The target was the SpoIIAA-like protein of Halorientalis persicus.

Target sequence: MAPNQVSDAALVLPEVTVDLSIGGGKWTCGYKCHECLFATMSPEPYVESDAYAVSWDPELAAVVHEWHETPTEQAFRDGVEDVLSLIEARDARKILSDCRALDSFTADDEWLREEWVPQLVSAGVESLAVVYPEDSLAKFELDKTARTYTDLTIETMFATDVPEARAWLQARA

Starting minibinder: NPPPPEETLTIRQPVRSKSGRPKTLIKTFRLDNGVAAFVEAREYALARGSEELFELVAEAFEEYLRRQ

Folding the sequences together gives this model.
């Protein structure tokens, strides 16, 4: 498959794979590959897409949501749904939202406050760490959104880097 | 000290989001219970209704047995 234009690739699902990791070796079924695509030493991945990844971090007991690029509105909503589904599957109370790769942030502030945050509260989330974008304009835009929060049931922290966010989440009960 | 890497079975299933964007669902089963993990993986494949996934899990089980 050569999806430079992505027209036909978008209509064809990639093959299902099953990876077996034992004894320090890796075996992949599905496309007869011995590549070690994703080391089993990472957190427990849950969803991967072009725009984001969602995983479970057992050390933090947290859902980790990592953006790979600035999402369209649709990709943003897809990512939120995947985060909520993993929160429910794990009874998670903590989220790390890694926004380092964003190059702009024009989120619907009203939707975040009126839809996203209440959904997190309803799911039982207590702590949210957000890592600022590295891009200075995107960081500024996200910081404006953070300053409009006025009534947060969820304890929220905005970090300049991942280690800071992780340390803060580790300190939560 | 982190524990040694766990032995795992990982399923990656491409799907589409509600918006039609491709994404991959990933489910990891720890092999610390040996054969029991493969029963769980088979039940997962059945719940998803995927004959391809069911057969791939069966192939992974055969490979696991060969490596024991």

Every structure and binding outcome described here was computed, not measured.

## Trial 1

When L25F/E52K/L56V was introduced, the predicted complex was weaker. The replacements lay in the binder's second strand (25) and second helix (52 and 56). Neither design settled into a reliable pose, so contacts could not explain the loss, and the starting design remained the running best.

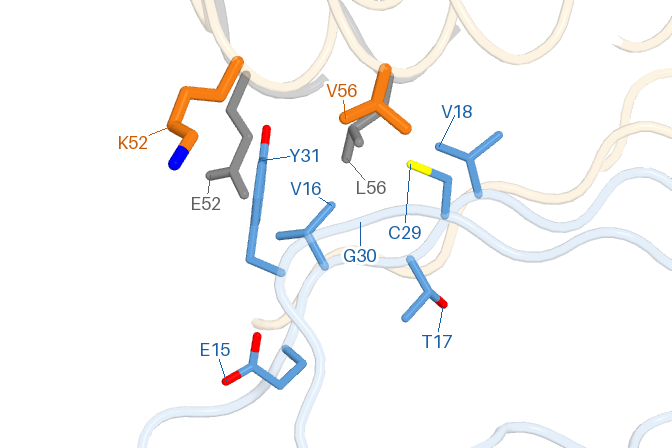
Binder replacements L56V and E52K with target E15, V16, V18 and C29, showing old side chains in gray, new ones in orange and target residues in blue. Only one of the repeated predictions is pictured each time, with dashes for its possible hydrogen bonds; only those that persist from model to model count as bonds in the text.

## Trial 2

Our model estimated that F38Y/E52K/E59L diminished binding. These replacements added a hydroxyl to the first helix, and reversed one charge and removed another in the second. The pose remained uncertain, leaving the cause unknown, and the variant was dropped.

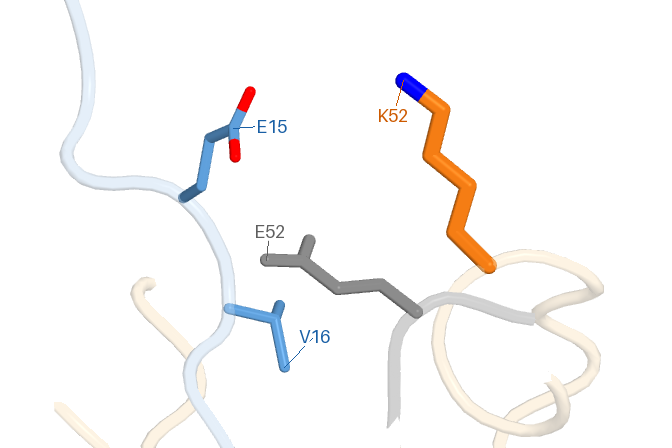
Binder replacement E52K with target E15 and V16.

## Trial 3

Variant E7H showed a loss in predicted affinity. Removing this negative charge from the first strand produced no dependable interface to interpret, and the starting design stood.

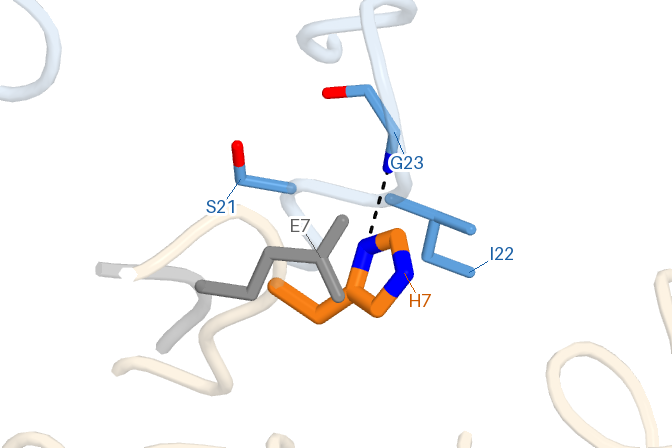
Binder replacement E7H with target S21, I22 and G23.

## Trial 4

K27R made for a better predicted binder and became the running best. A defined pose emerged, in which the new arginine, on the second strand, lay against target Y46 and hydrogen-bonded to both its backbone and its side chain. Arginine keeps lysine's charge, but its flat guanidinium group offers more hydrogen-bond donors and suits an aromatic neighbor, which plausibly anchored the strand.

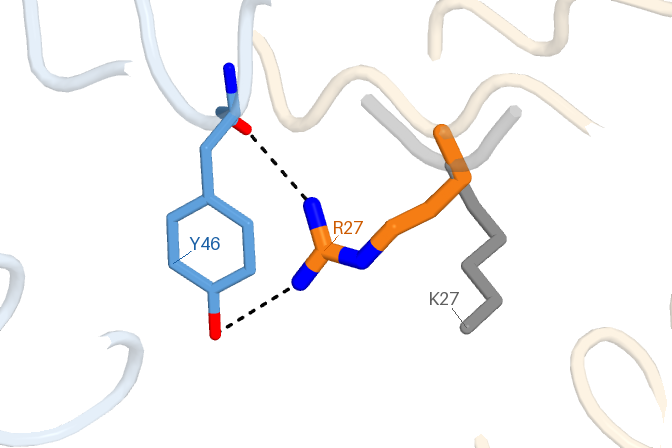
Binder replacement K27R with target Y46.

## Trial 5

The T24K variant's predicted affinity sank far below the running best. Binder T24, in the second strand, had shared a backbone hydrogen bond with target E48; with lysine, no reliable pose remained. Lysine has the same backbone groups, so threonine's contribution may have been its β-branched side chain, which favors strand geometry. T24 was retained.

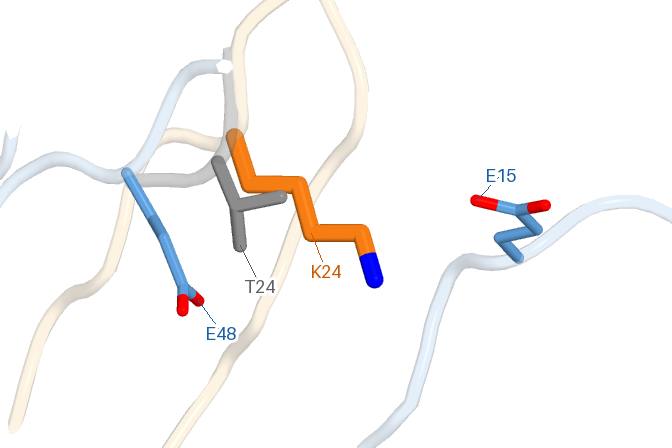
Binder replacement T24K with target E15 and E48.

## Trial 6

In our computational screen, E7H/T10R/E52R was predicted to strengthen binding, and all three were carried forward. Binder E52 had faced the like charge of target E15; arginine turned this into a salt bridge while still resting against target V16. Binder R10 preserved the backbone bond to target D19 and added packing with P45. Binder H7 kept contact with target I22 but lost a hydrogen bond to G23.

Charge complementarity was a plausible source of the gain, although no replacement was isolated. E7H alone, and E52K in two combinations, had fared worse in the starting design, suggesting that context mattered.

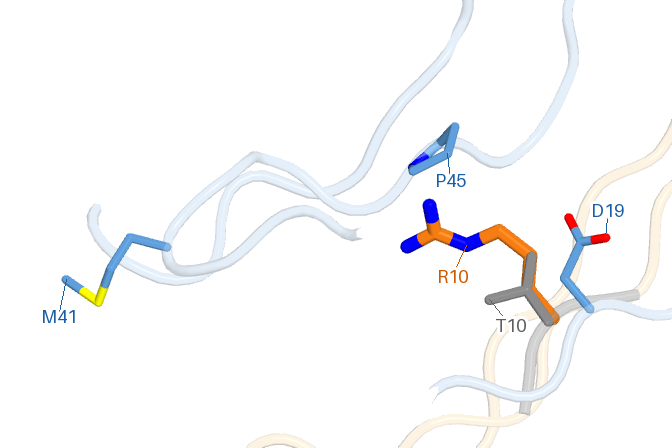
Binder replacement T10R with target D19, M41 and P45.

## Trial 7

With P14K/R27Q, the modelled complex was weaker. Binder P14, in the first strand, had nestled against target residues 13 to 16. Lysine, which has the backbone NH that proline lacks, gained a backbone bond to target E15 but packed against that residue alone. The shorter Q27 lost hold of target Y46, and the salt bridge from binder R52 also disappeared. Either replacement could have been responsible, and neither was kept.

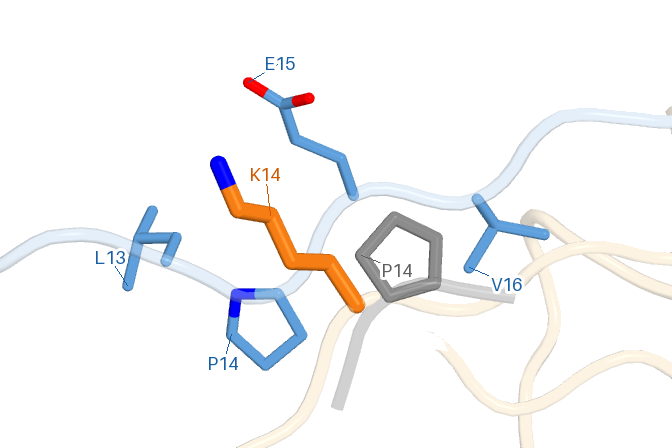
Binder replacement P14K with target L13, P14, E15 and V16.

## Trial 8

Our model estimated that E6V left binding about the same. This binder loop position only grazed the target near S21, whether as glutamate or valine, so its charge probably mattered little. The running best stayed in place.

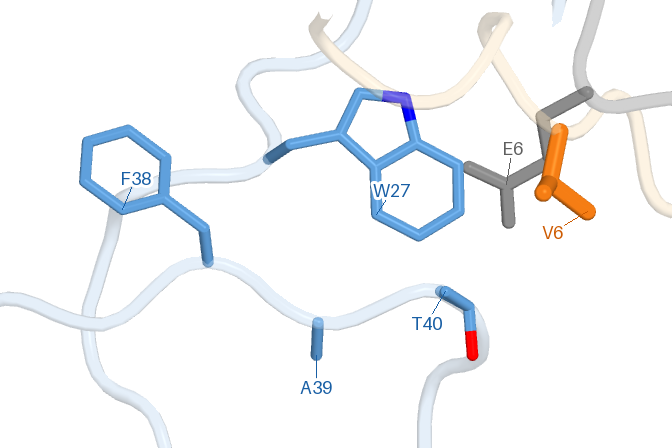
Binder replacement E6V with target W27, F38, A39 and T40.

## Trial 9

Variant I11V/L56E showed a gain in predicted affinity and became the running best. In the first strand, binder I11 had only brushed target V16, T17 and V18, whereas the smaller valine packed against V18, perhaps because it fitted more closely. In the second helix, E56 kept leucine's contact with target V18 but lost that with V16. The contacts offered no clear benefit for the glutamate, and the two effects could not be separated.

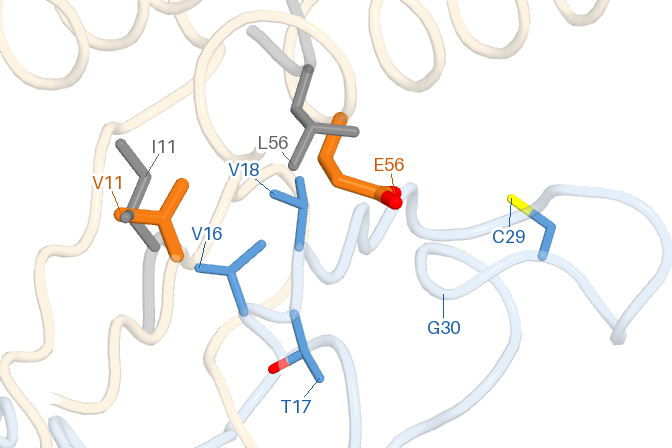
Binder replacements L56E and I11V with target V16, T17, V18 and C29.

## Trial 10

E6D/L31A made for a worse predicted binder and was discarded. Both binder loop residues had lightly touched the target around S21 and I22. Their shorter replacements made no lasting contact, and the pose changed. Since position 6 had tolerated valine, the loss of leucine's bulk was a possible cause, though it was never tested alone.

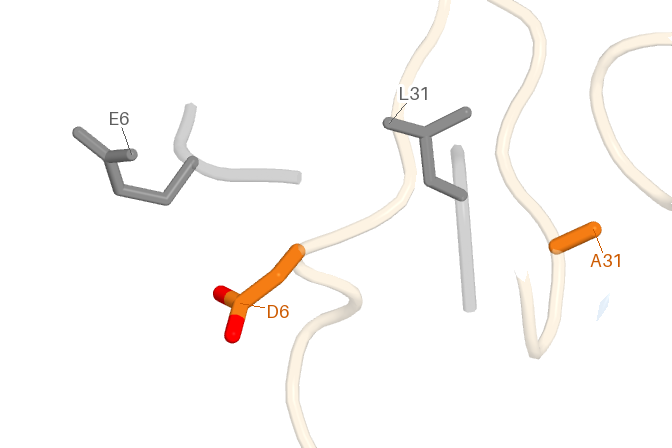
Binder replacements E6D and L31A, with the old binder laid onto the new pose and no target residue near enough to draw.

## Trial 11

The R16K/K18E/K23F variant's computed affinity fell far below the running best, which was retained. Binder R16 had hydrogen-bonded to the backbone of target L11 and packed against L11 and L13. Binder K18 and K23 had formed salt bridges with E81 and D82 on a target helix, with K23 also lying against V47 and S49. After the replacements, no pose could be assigned with confidence. Reversing one positive charge and removing another probably suited this acidic helix poorly, though R16K may have contributed.

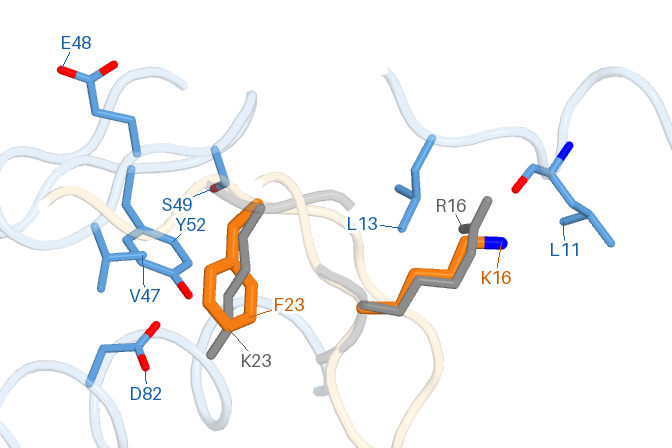
Binder replacements K23F and R16K, laid onto the earlier design's pose, with target L11, L13, V47, S49 and D82.

## Trial 12

Q13L/R48Q/F61N was predicted to strengthen binding and was carried forward. In the first strand, L13 touched target V16 less than glutamine had, while helix positions 48 and 61 had no stable target contact before or after. Elsewhere, binder L53 and Y64 gained packing with target V16 and L20, respectively, while binder L9 lost packing with target L20 and binder R16 with target L11. The second helix may have settled more favorably, but direct contacts at the replaced positions did not explain the gain.

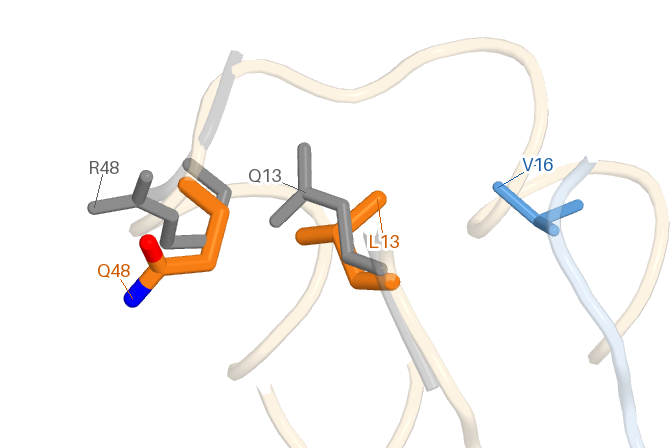
Binder replacements Q13L and R48Q with target V16.

## Trial 13

When E6L/R12D/K18D was introduced, the predicted complex was weaker, and the variant was set aside. Binder L6 gained packing with target T40. However, D12 kept only the backbone bond to target T17, losing arginine's salt bridge with E48, and D18 placed a negative charge beside target E81. These electrostatic costs probably outweighed the new packing.

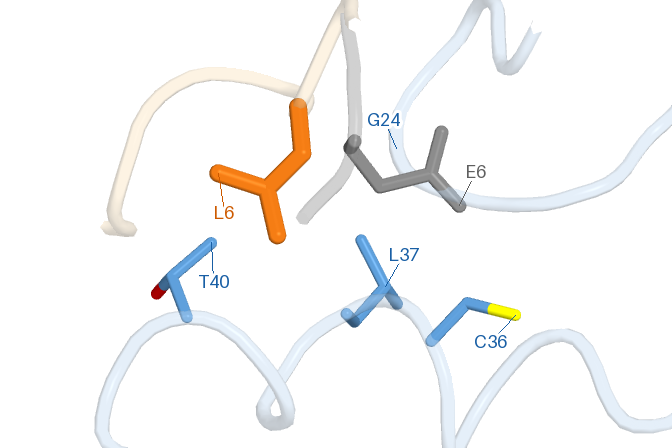
Binder replacement E6L, with the old binder laid onto the new pose, and target G24, C36, L37 and T40.

## Trial 14

Our model estimated that L13Q/S19D/P22K diminished binding, so the running best stood. Binder Q13 regained contact with target V16, but K22 lost proline's packing against target L13. In the binder loop, S19 had hydrogen-bonded to target D78; aspartate kept the contact with Q74 but confronted D78 with a like charge. Binder S17 also lost its bond to D78, suggesting that the whole turn was disturbed.

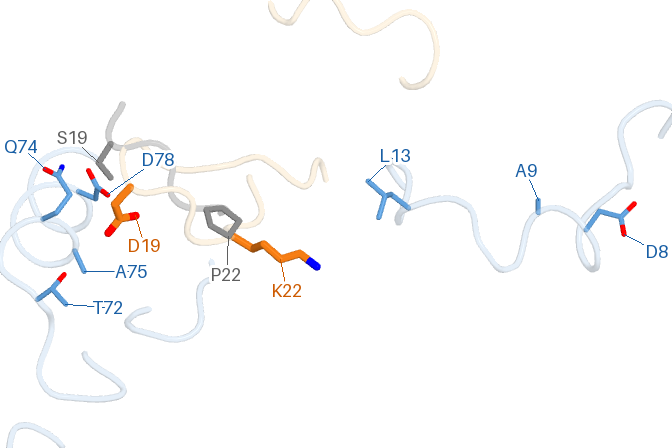
Binder replacements S19D and P22K with target L13, Q74, A75 and D78.

## Trial 15

Variant E6R/P14V/S17D showed a loss in predicted affinity and was not kept. Binder R6 merely skimmed target S21. Like the earlier lysine, binder V14 traded proline's broad packing for a backbone bond and contact with target E15 alone. Binder D17 replaced a hydrogen bond to target D78 with like charges, and binder S19 lost its hold on Q74 and D78. Repulsion and reduced packing were both plausible causes.

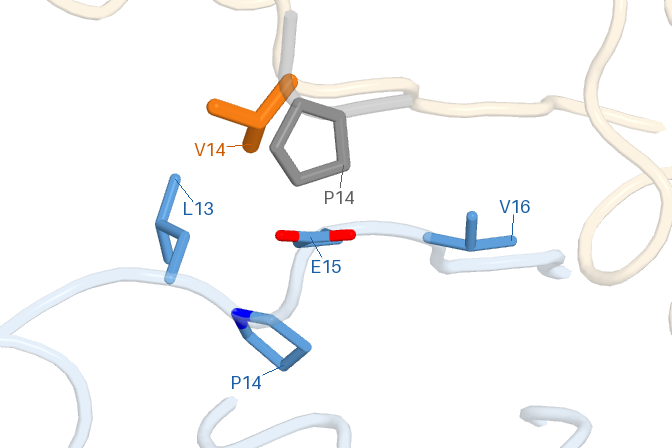
Binder replacement P14V with target L13, P14, E15 and V16.

## The final design

The overall best came from trial 12 and carried E7H/T10R/I11V/Q13L/K27R/R48Q/E52R/L56E/F61N. It had a confidently modelled interface and was predicted to bind far better than the start.

Final sequence: NPPPPEHTLRVRLPVRSKSGRPKTLIRTFRLDNGVAAFVEAREYALAQGSERLFEEVAEANEEYLRRQ

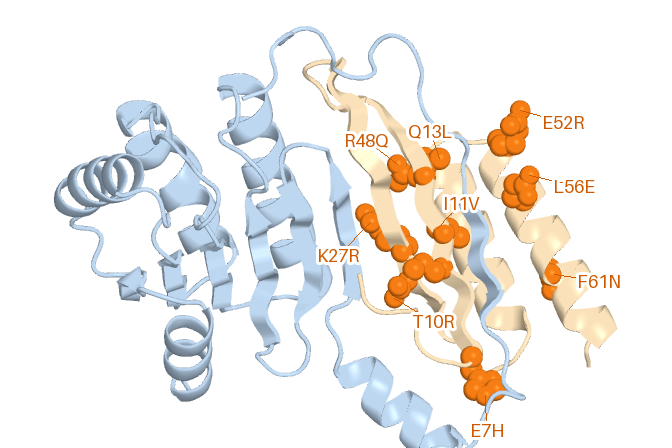
The final complex, with the target in pale blue, the binder in pale orange and side chains differing from the start as orange spheres.

The predictions favored a binder that paired with two target strands. Binder H7, T8, R10 and R12 made backbone bonds along target T17, D19 and S21, while binder T24 and I26 paired with target E48 and Y46. The clearest single-replacement preferences were arginine over lysine at binder position 27, against target Y46, and threonine over lysine at 24.

Other preferences were inferred from combined replacements and the final contacts. Target E48 and D82 suited positive partners at binder 12 and 23, and target D78 suited small hydroxyl side chains at 17 and 19. The target's nonpolar stretch from L13 to I22 was covered by binder V11, P14, P22, F38, L53 and Y64, helped by the aliphatic stems of R16, R52, E56 and E63.

The predictions argued against acidic residues at binder 12 and 17 to 19, which faced the target's own acids, and against giving up the packing of the prolines at 14 and 22.